# A minibinder for a Micromonosporaceae DUF2750 protein

The target was a DUF2750 domain-containing protein from Micromonosporaceae.

Target sequence: MTTSAAHAAAFRRELPDAGEVWTVLEDGAYIAPHKRTGQRAMPFWSRQSRAQKVVAQVPAYQGLDVISIPLEEWLGDLLPWLIQEDILVGVNWSGNRATGYDVDPRQVIDWFVPSRVLG

Starting binder: FLSNLTPEQREKLAKKLKEKLRKNPELLQQFKESYKEAVENGLPPDGPFFFPDDDGKFYALTRSEAEQILKELQ

Computed backbone of the complex, before any changes:
Amino acid sequence: MTTSAAHAAAFRRELPDAGEVWTVLEDGAYIAPHKRTGQRAMPFWSRQSRAQKVVAQVPAYQGLDVISIPLEEWLGDLLPWLIQEDILVGVNWSGNRATGYDVDPRQVIDWFVPSRVLG
Amino acid sequence: FLSNLTPEQREKLAKKLKEKLRKNPELLQQFKESYKEAVENGLPPDGPFFFPDDDGKFYALTRSEAEQILKELQ
């Protein structure tokens, strides 16, 4: 299992119990940095400590505010907007360059919303 | 969603966004089009309005806050 795969598995495991997802603000605005492919991805963490580690260790993230989003609002409001704008979900980015898997927000919704509840 | 921002943070965010829109007519046109689409899609006044800018950030406002910004930029 790659390091990125392990972090994605942890995201899926941890988020339901936490009930909230963590991200960062720059001067009150959310960030969705461009990938080298030209697509944007918005970072999310399954624990406050994971986000805090990135802010502490990655120069581009220094000074950013760690905040949480309630899981229901994330799934119901933000992820649908990310789908519309073709913005990927960065899951538990880590390391000195804040890298990891970026996942289609449709797939992320499928992880956390049982299909029989939708159908 | 917007519950994680204080009213003071939202005011500062709106001020910064207005400044960018005044300086960039193309971005302002995009903002107007996004606002129109949100209204046409039935976003309520207190509903979340999201607007990406051209430098890797995006703004999360209520629809009413976006409307007020447009009024102030006229």

All structures and binding outcomes here were computed rather than measured.

## 1. p.Phe58Gly

In silico, the p.Phe58Gly mutant's affinity improved greatly over the starting binder's. In the binder's second strand, Phe58 had rested against target Tyr30, Met42, Leu78 and Trp81. Glycine kept only the backbone hydrogen bond to target Tyr30, while binder Phe1 reached target Trp81 and binder Asn4 bonded to that same tyrosine. The ring had perhaps hindered a closer fit. This mutant became the current lead.

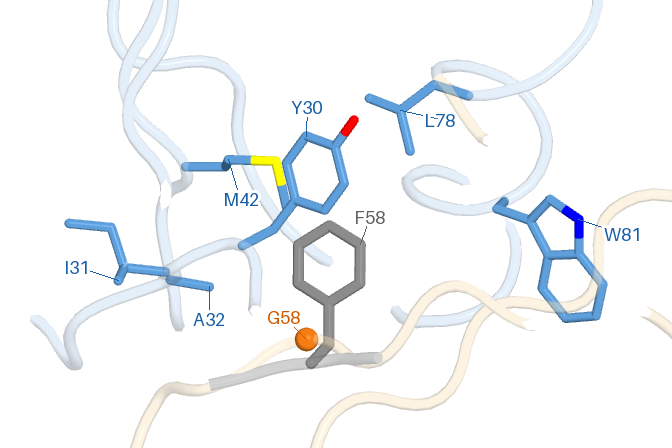
p.Phe58Gly, with the old side chain gray, the new residue orange, and target residues including Tyr30, Met42, Leu78 and Trp81 blue. Each close-up shows one of several predicted models, with close polar atoms joined by dashes; the text follows the consensus of the predictions, so the two can differ.

## 2. p.Phe1Trp, p.Leu13Ser, p.Phe49Arg, p.Lys57Arg

Together, p.Phe1Trp, p.Leu13Ser, p.Phe49Arg and p.Lys57Arg hindered predicted binding. Binder Trp1 kept all the old ring's partners, but binder Arg49 brought a charge beside target Trp81, and binder Asn4 lost its hydrogen bond to target Tyr30. No single change could be blamed.

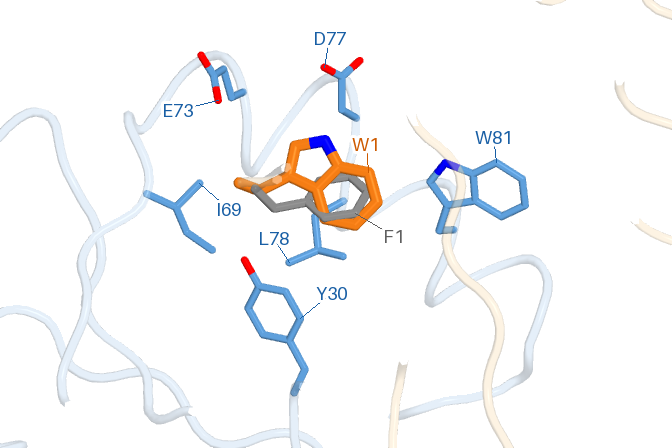
p.Phe1Trp among target Tyr30, Ile69, Glu73, Asp77, Leu78 and Trp81.

## 3. p.Phe1Arg, p.Ser3His, p.Asn4Ser, p.Gly56Ile

With p.Phe1Arg, p.Ser3His, p.Asn4Ser and p.Gly56Ile, the complex was expected to form far less readily. The mutant could not be placed reliably. Arginine seemed ill suited to the nonpolar surface of target Tyr30, Ile69 and Leu78 that binder Phe1 had covered, although replacing a flexible loop glycine may also have mattered.

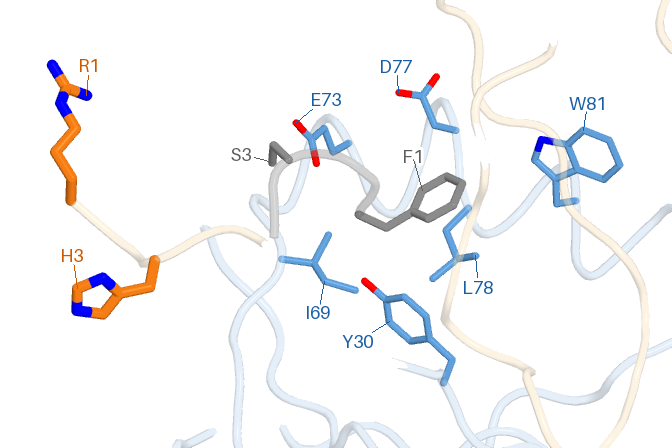
p.Phe1Arg and p.Ser3His, overlaid on the current lead's pose, near target Tyr30, Ile69, Glu73 and Leu78.

## 4. p.Phe50His

The change p.Phe50His gave a far worse predicted binder. In the binder's first strand, Phe50 had nestled among target Met42, Leu78, Trp81 and Leu82. No dependable arrangement emerged for the mutant, suggesting that this hydrophobic patch tolerated a polar ring poorly.

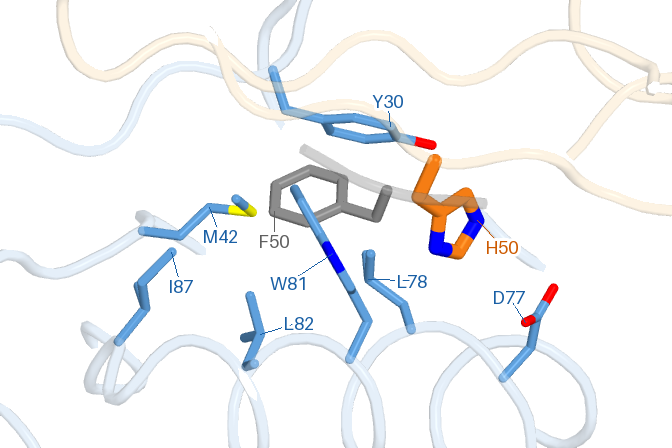
p.Phe50His beside target Met42, Leu78, Trp81 and Leu82.

## 5. p.Asn4Gly, p.Tyr35Phe, p.Phe50Met, p.Gly58Phe

Applied together, p.Asn4Gly, p.Tyr35Phe, p.Phe50Met and p.Gly58Phe were predicted to be strongly detrimental to binding. Binder Gly4 lacked the asparagine's hydrogen bonds to target Tyr30 and Ser68, binder Met50 retained only target Trp81, and binder position 35 still made no lasting contact. Restoring binder Phe58 reversed the first mutant's change, making it a plausible contributor.

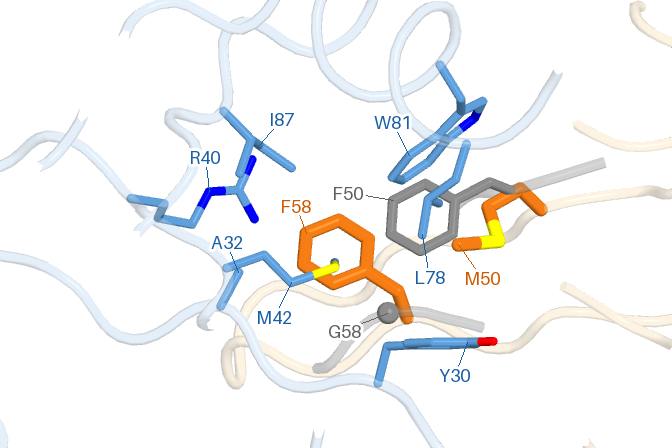
p.Gly58Phe and p.Phe50Met near target Tyr30, Met42, Trp81 and Ile87.

## 6. p.Ala38Gly, p.Phe49Val

With p.Ala38Gly and p.Phe49Val, computed affinity declined sharply relative to the current lead. Binder Phe49 had leaned on target Trp81, which binder Ala38 only grazed, and the mutant's position was uncertain. A smaller side chain may have lost useful packing, or glycine may have loosened the binder's second helix.

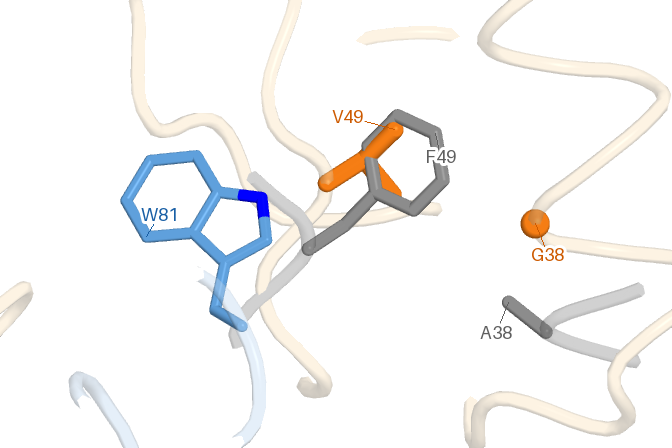
p.Phe49Val and p.Ala38Gly with target Trp81.

## 7. p.Asp53Glu

For this binder, p.Asp53Glu severely hindered modelled binding. Binder Asp53 had only brushed target Arg40, and glutamate kept the charge while adding one methylene, yet no trustworthy complex resulted. The contacts did not explain so large a loss.

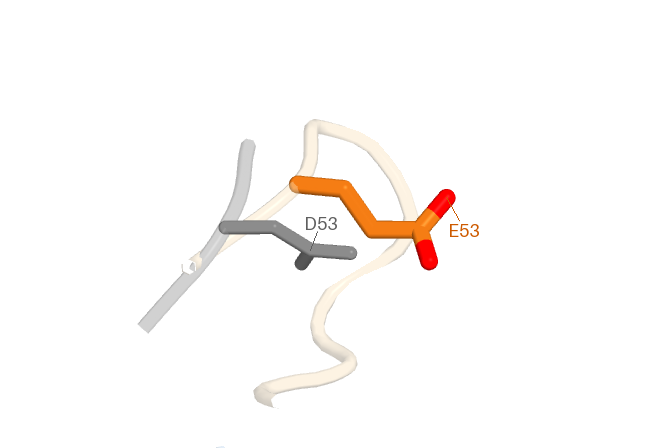
p.Asp53Glu, with no target residue near enough to draw.

## 8. p.Gly56Leu, p.Gly58Trp

After p.Gly56Leu and p.Gly58Trp, the complex was predicted to form much less readily. Both positions kept their backbone hydrogen bonds and added packing: binder Leu56 against target His34 and Arg40, and binder Trp58 across the patch around target Met42 and Trp81. However, the binder shifted, and its Phe1 lost target Leu78 and Trp81. The added bulk apparently came at the expense of contacts elsewhere.

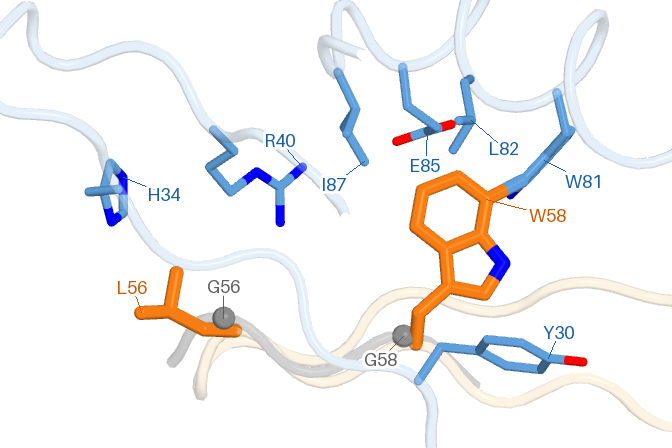
p.Gly58Trp and p.Gly56Leu near target Tyr30, His34, Arg40 and Trp81.

## 9. p.Phe50Met, p.Pro52Ile, p.Asp54Asn, p.Lys57Phe

Combining p.Phe50Met, p.Pro52Ile, p.Asp54Asn and p.Lys57Phe gave a better predicted binder. Binder Met50 supplied nonpolar packing against target Tyr30, Leu78 and Trp81, while binder Ile52 kept the proline's contacts with target Glu85 and Ile87. Binder Asn54 gained a backbone hydrogen bond to target Arg40, and binder Phe57 traded a salt bridge with target Glu26 for contact with target Ile31. Their contributions could not be separated, and all four entered the current lead.

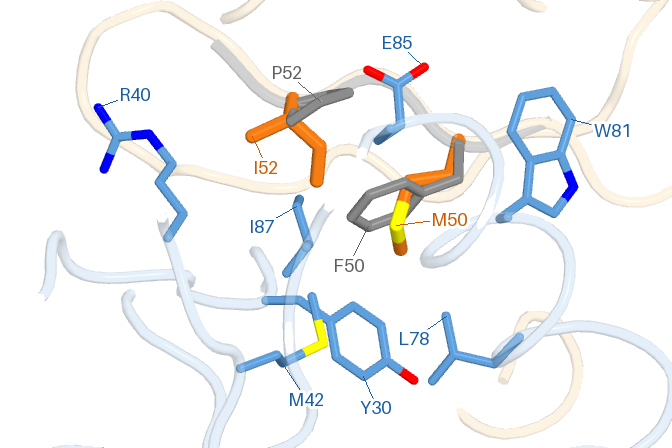
p.Phe50Met and p.Pro52Ile among target Tyr30, Leu78, Trp81, Glu85 and Ile87.

## 10. p.Leu13Ala, p.Gly58Val

Applied to the current lead, p.Leu13Ala and p.Gly58Val were predicted to benefit binding. In the binder's first helix, Ala13 gave up contact with target Ala29 but gained a backbone hydrogen bond with target Asp27. Binder Val58 kept its backbone bond and added packing against target Tyr30, Met42 and Trp81. Compact and well suited to strands, valine plausibly filled space without crowding, though neither change was tested alone. Both were carried forward.

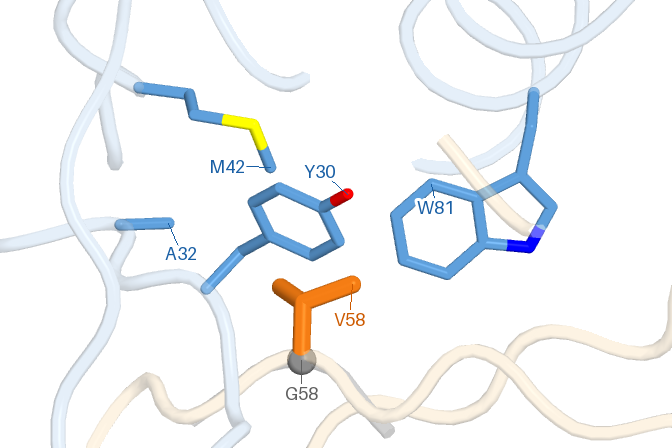
p.Gly58Val beside target Tyr30, Ala32, Met42 and Trp81.

## 11. p.Asn54His, p.Ala60Ile

In silico, affinity with p.Asn54His and p.Ala60Ile was on par with the current lead, which was retained. Binder His54 preserved the backbone bond to target Arg40. Binder Ile60 engaged target Tyr30 more fully than alanine had, but binder Phe1 lost its hold on that tyrosine, possibly cancelling any gain.

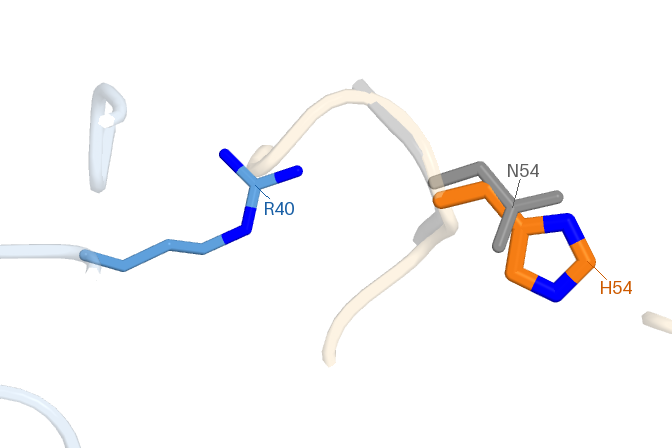
p.Asn54His with target Arg40.

## 12. p.Phe1Val, p.Leu2Asn, p.Asn4Val, p.Val58Trp

The changes p.Phe1Val, p.Leu2Asn, p.Asn4Val and p.Val58Trp hindered predicted binding. Binder Val1 fell short of target Ile69 and Asp77, and binder Val4 lacked the hydrogen bonds to target Tyr30 and Ser68. Binder Trp58 added contacts, but binder Ile52 lost target Trp81. A looser amino terminus, a crowded strand or both could have been responsible.

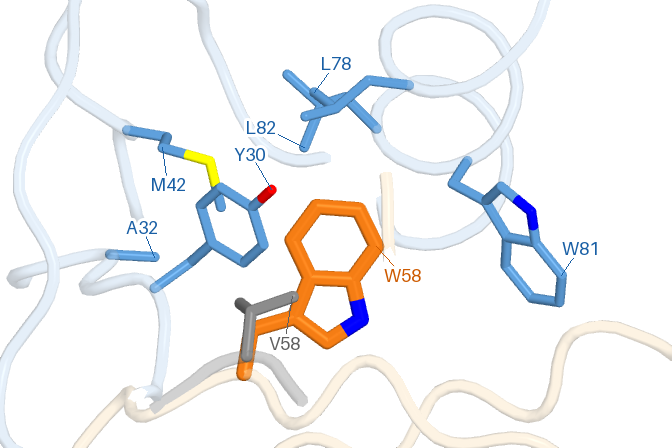
p.Val58Trp among target Tyr30, Met42, Leu78, Trp81 and Leu82.

## 13. p.Asn4Ser, p.Asn41Gly

With p.Asn4Ser and p.Asn41Gly, the complex was expected to form about as readily, and neither was adopted. Binder Ser4 still bonded to the backbone of target Ser68, suggesting that the lost contacts with target Tyr30 and Ile69 were dispensable. Binder position 41 made no lasting contact in either form.

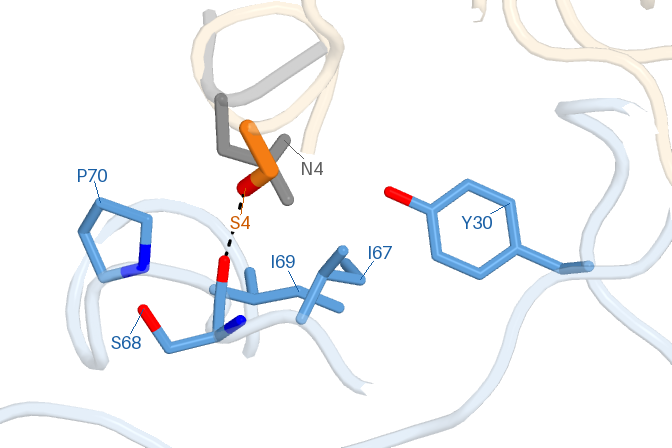
p.Asn4Ser near target Tyr30, Ser68 and Ile69.

## 14. p.Val58Phe

The change p.Val58Phe gave a worse predicted binder. The ring kept all of valine's contacts and also reached target Ala32, Leu82 and Ile87. As in the first mutant, a lone substitution favored the smaller residue, suggesting that bulk here cost more than its extra contacts returned.

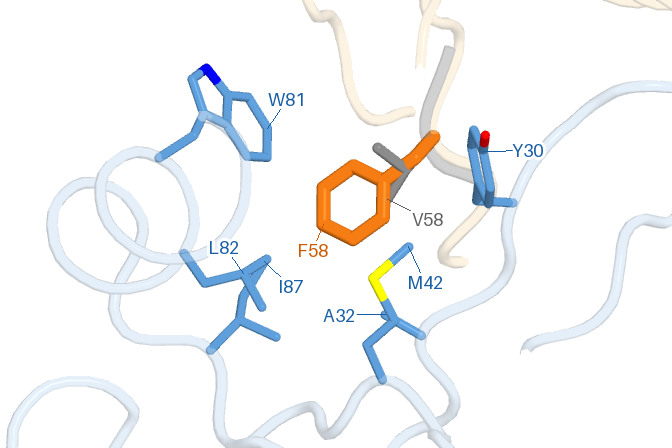
p.Val58Phe among target Tyr30, Ala32, Met42, Trp81, Leu82 and Ile87.

## 15. p.Asp55Ala, p.Tyr59Phe

Together, p.Asp55Ala and p.Tyr59Phe were predicted to be neutral for binding and were not kept. Binder position 55 still only skimmed target Arg40, and binder Phe59 lay against target Ala29 as tyrosine had. Neither the carboxylate nor the hydroxyl appeared necessary.

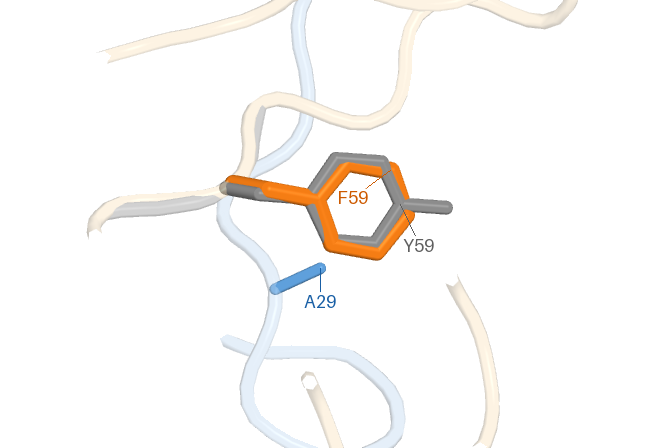
p.Tyr59Phe with target Ala29.

## 16. p.Lys12Arg, p.Asp55Arg

Computed affinity with p.Lys12Arg and p.Asp55Arg roughly matched that of the current lead, which stood. Binder Arg12 met target Asp27 more lightly than lysine had. Reversing the charge at binder position 55 was tolerated, probably because its contact with target Arg40 was marginal.

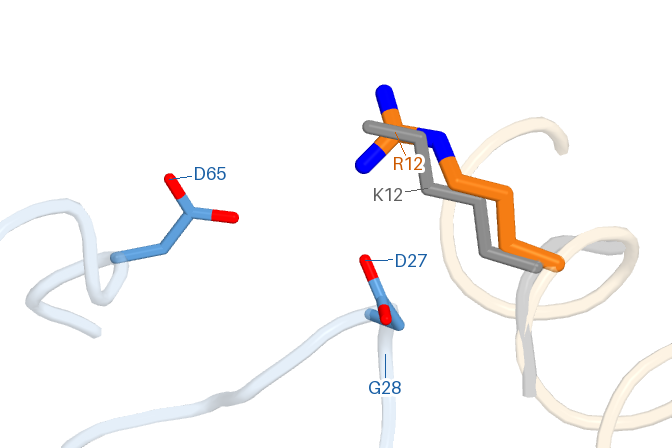
p.Lys12Arg near target Asp27, Gly28 and Asp65.

## 17. p.Asn54Trp

For this binder, p.Asn54Trp was modelled as binding-neutral and was not adopted. The hydrogen bond to target Arg40 persisted, as it had with histidine. It came from the binder's backbone, which likely explained the indifference to side chain.

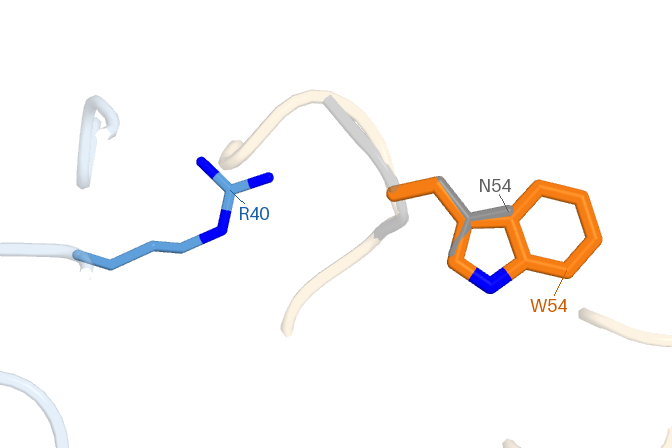
p.Asn54Trp with target Arg40.

## 18. p.Ser3His, p.Gln9Thr

After p.Ser3His and p.Gln9Thr, the complex was predicted to form about as readily, leaving the current lead in place. Binder His3 lacked serine's hydrogen bond to target Glu73, and binder position 9 exchanged target Leu25 for target Gly28. Neither original contact seemed essential.

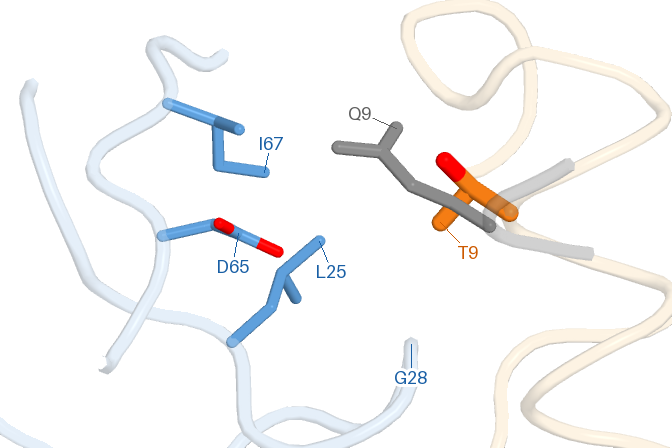
p.Gln9Thr near target Leu25, Gly28, Asp65 and Ile67.

## The final design and the target's preferences

The best design was mutant 10, predicted to bind far better than the start, with a confidently modelled interface. Relative to the starting binder, it carried p.Leu13Ala, p.Phe50Met, p.Pro52Ile, p.Asp54Asn, p.Lys57Phe and p.Phe58Val.

Final binder: FLSNLTPEQREKAAKKLKEKLRKNPELLQQFKESYKEAVENGLPPDGPFMFIDNDGFVYALTRSEAEQILKELQ

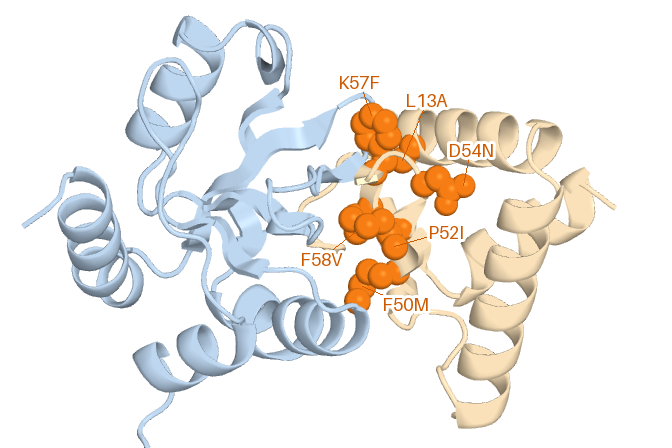
The final complex, with the target pale blue, the binder pale orange and side chains differing from the start as orange spheres.

The predictions favored a binder held by backbone hydrogen bonds, from its positions 13, 54, 56 and 58 to target Asp27, Arg40, Ala32 and Tyr30 respectively, and by nonpolar packing around target Tyr30 and Trp81. On the binder, this meant a small residue such as valine at 58 and a hydrophobic one, methionine or phenylalanine, at 50. Evidence from combined changes also supported phenylalanine at 1 and 57, alanine at 13, isoleucine at 52, and asparagine or serine at 4 to bond with target Ser68. Binder positions 54 and 55 accepted varied side chains.

The predictions argued against a large aromatic at binder position 58, histidine at 50 and glutamate at 53. Less certainly, they disfavored replacing binder Phe1, Ala38, Phe49 or Gly56, each altered only alongside other changes.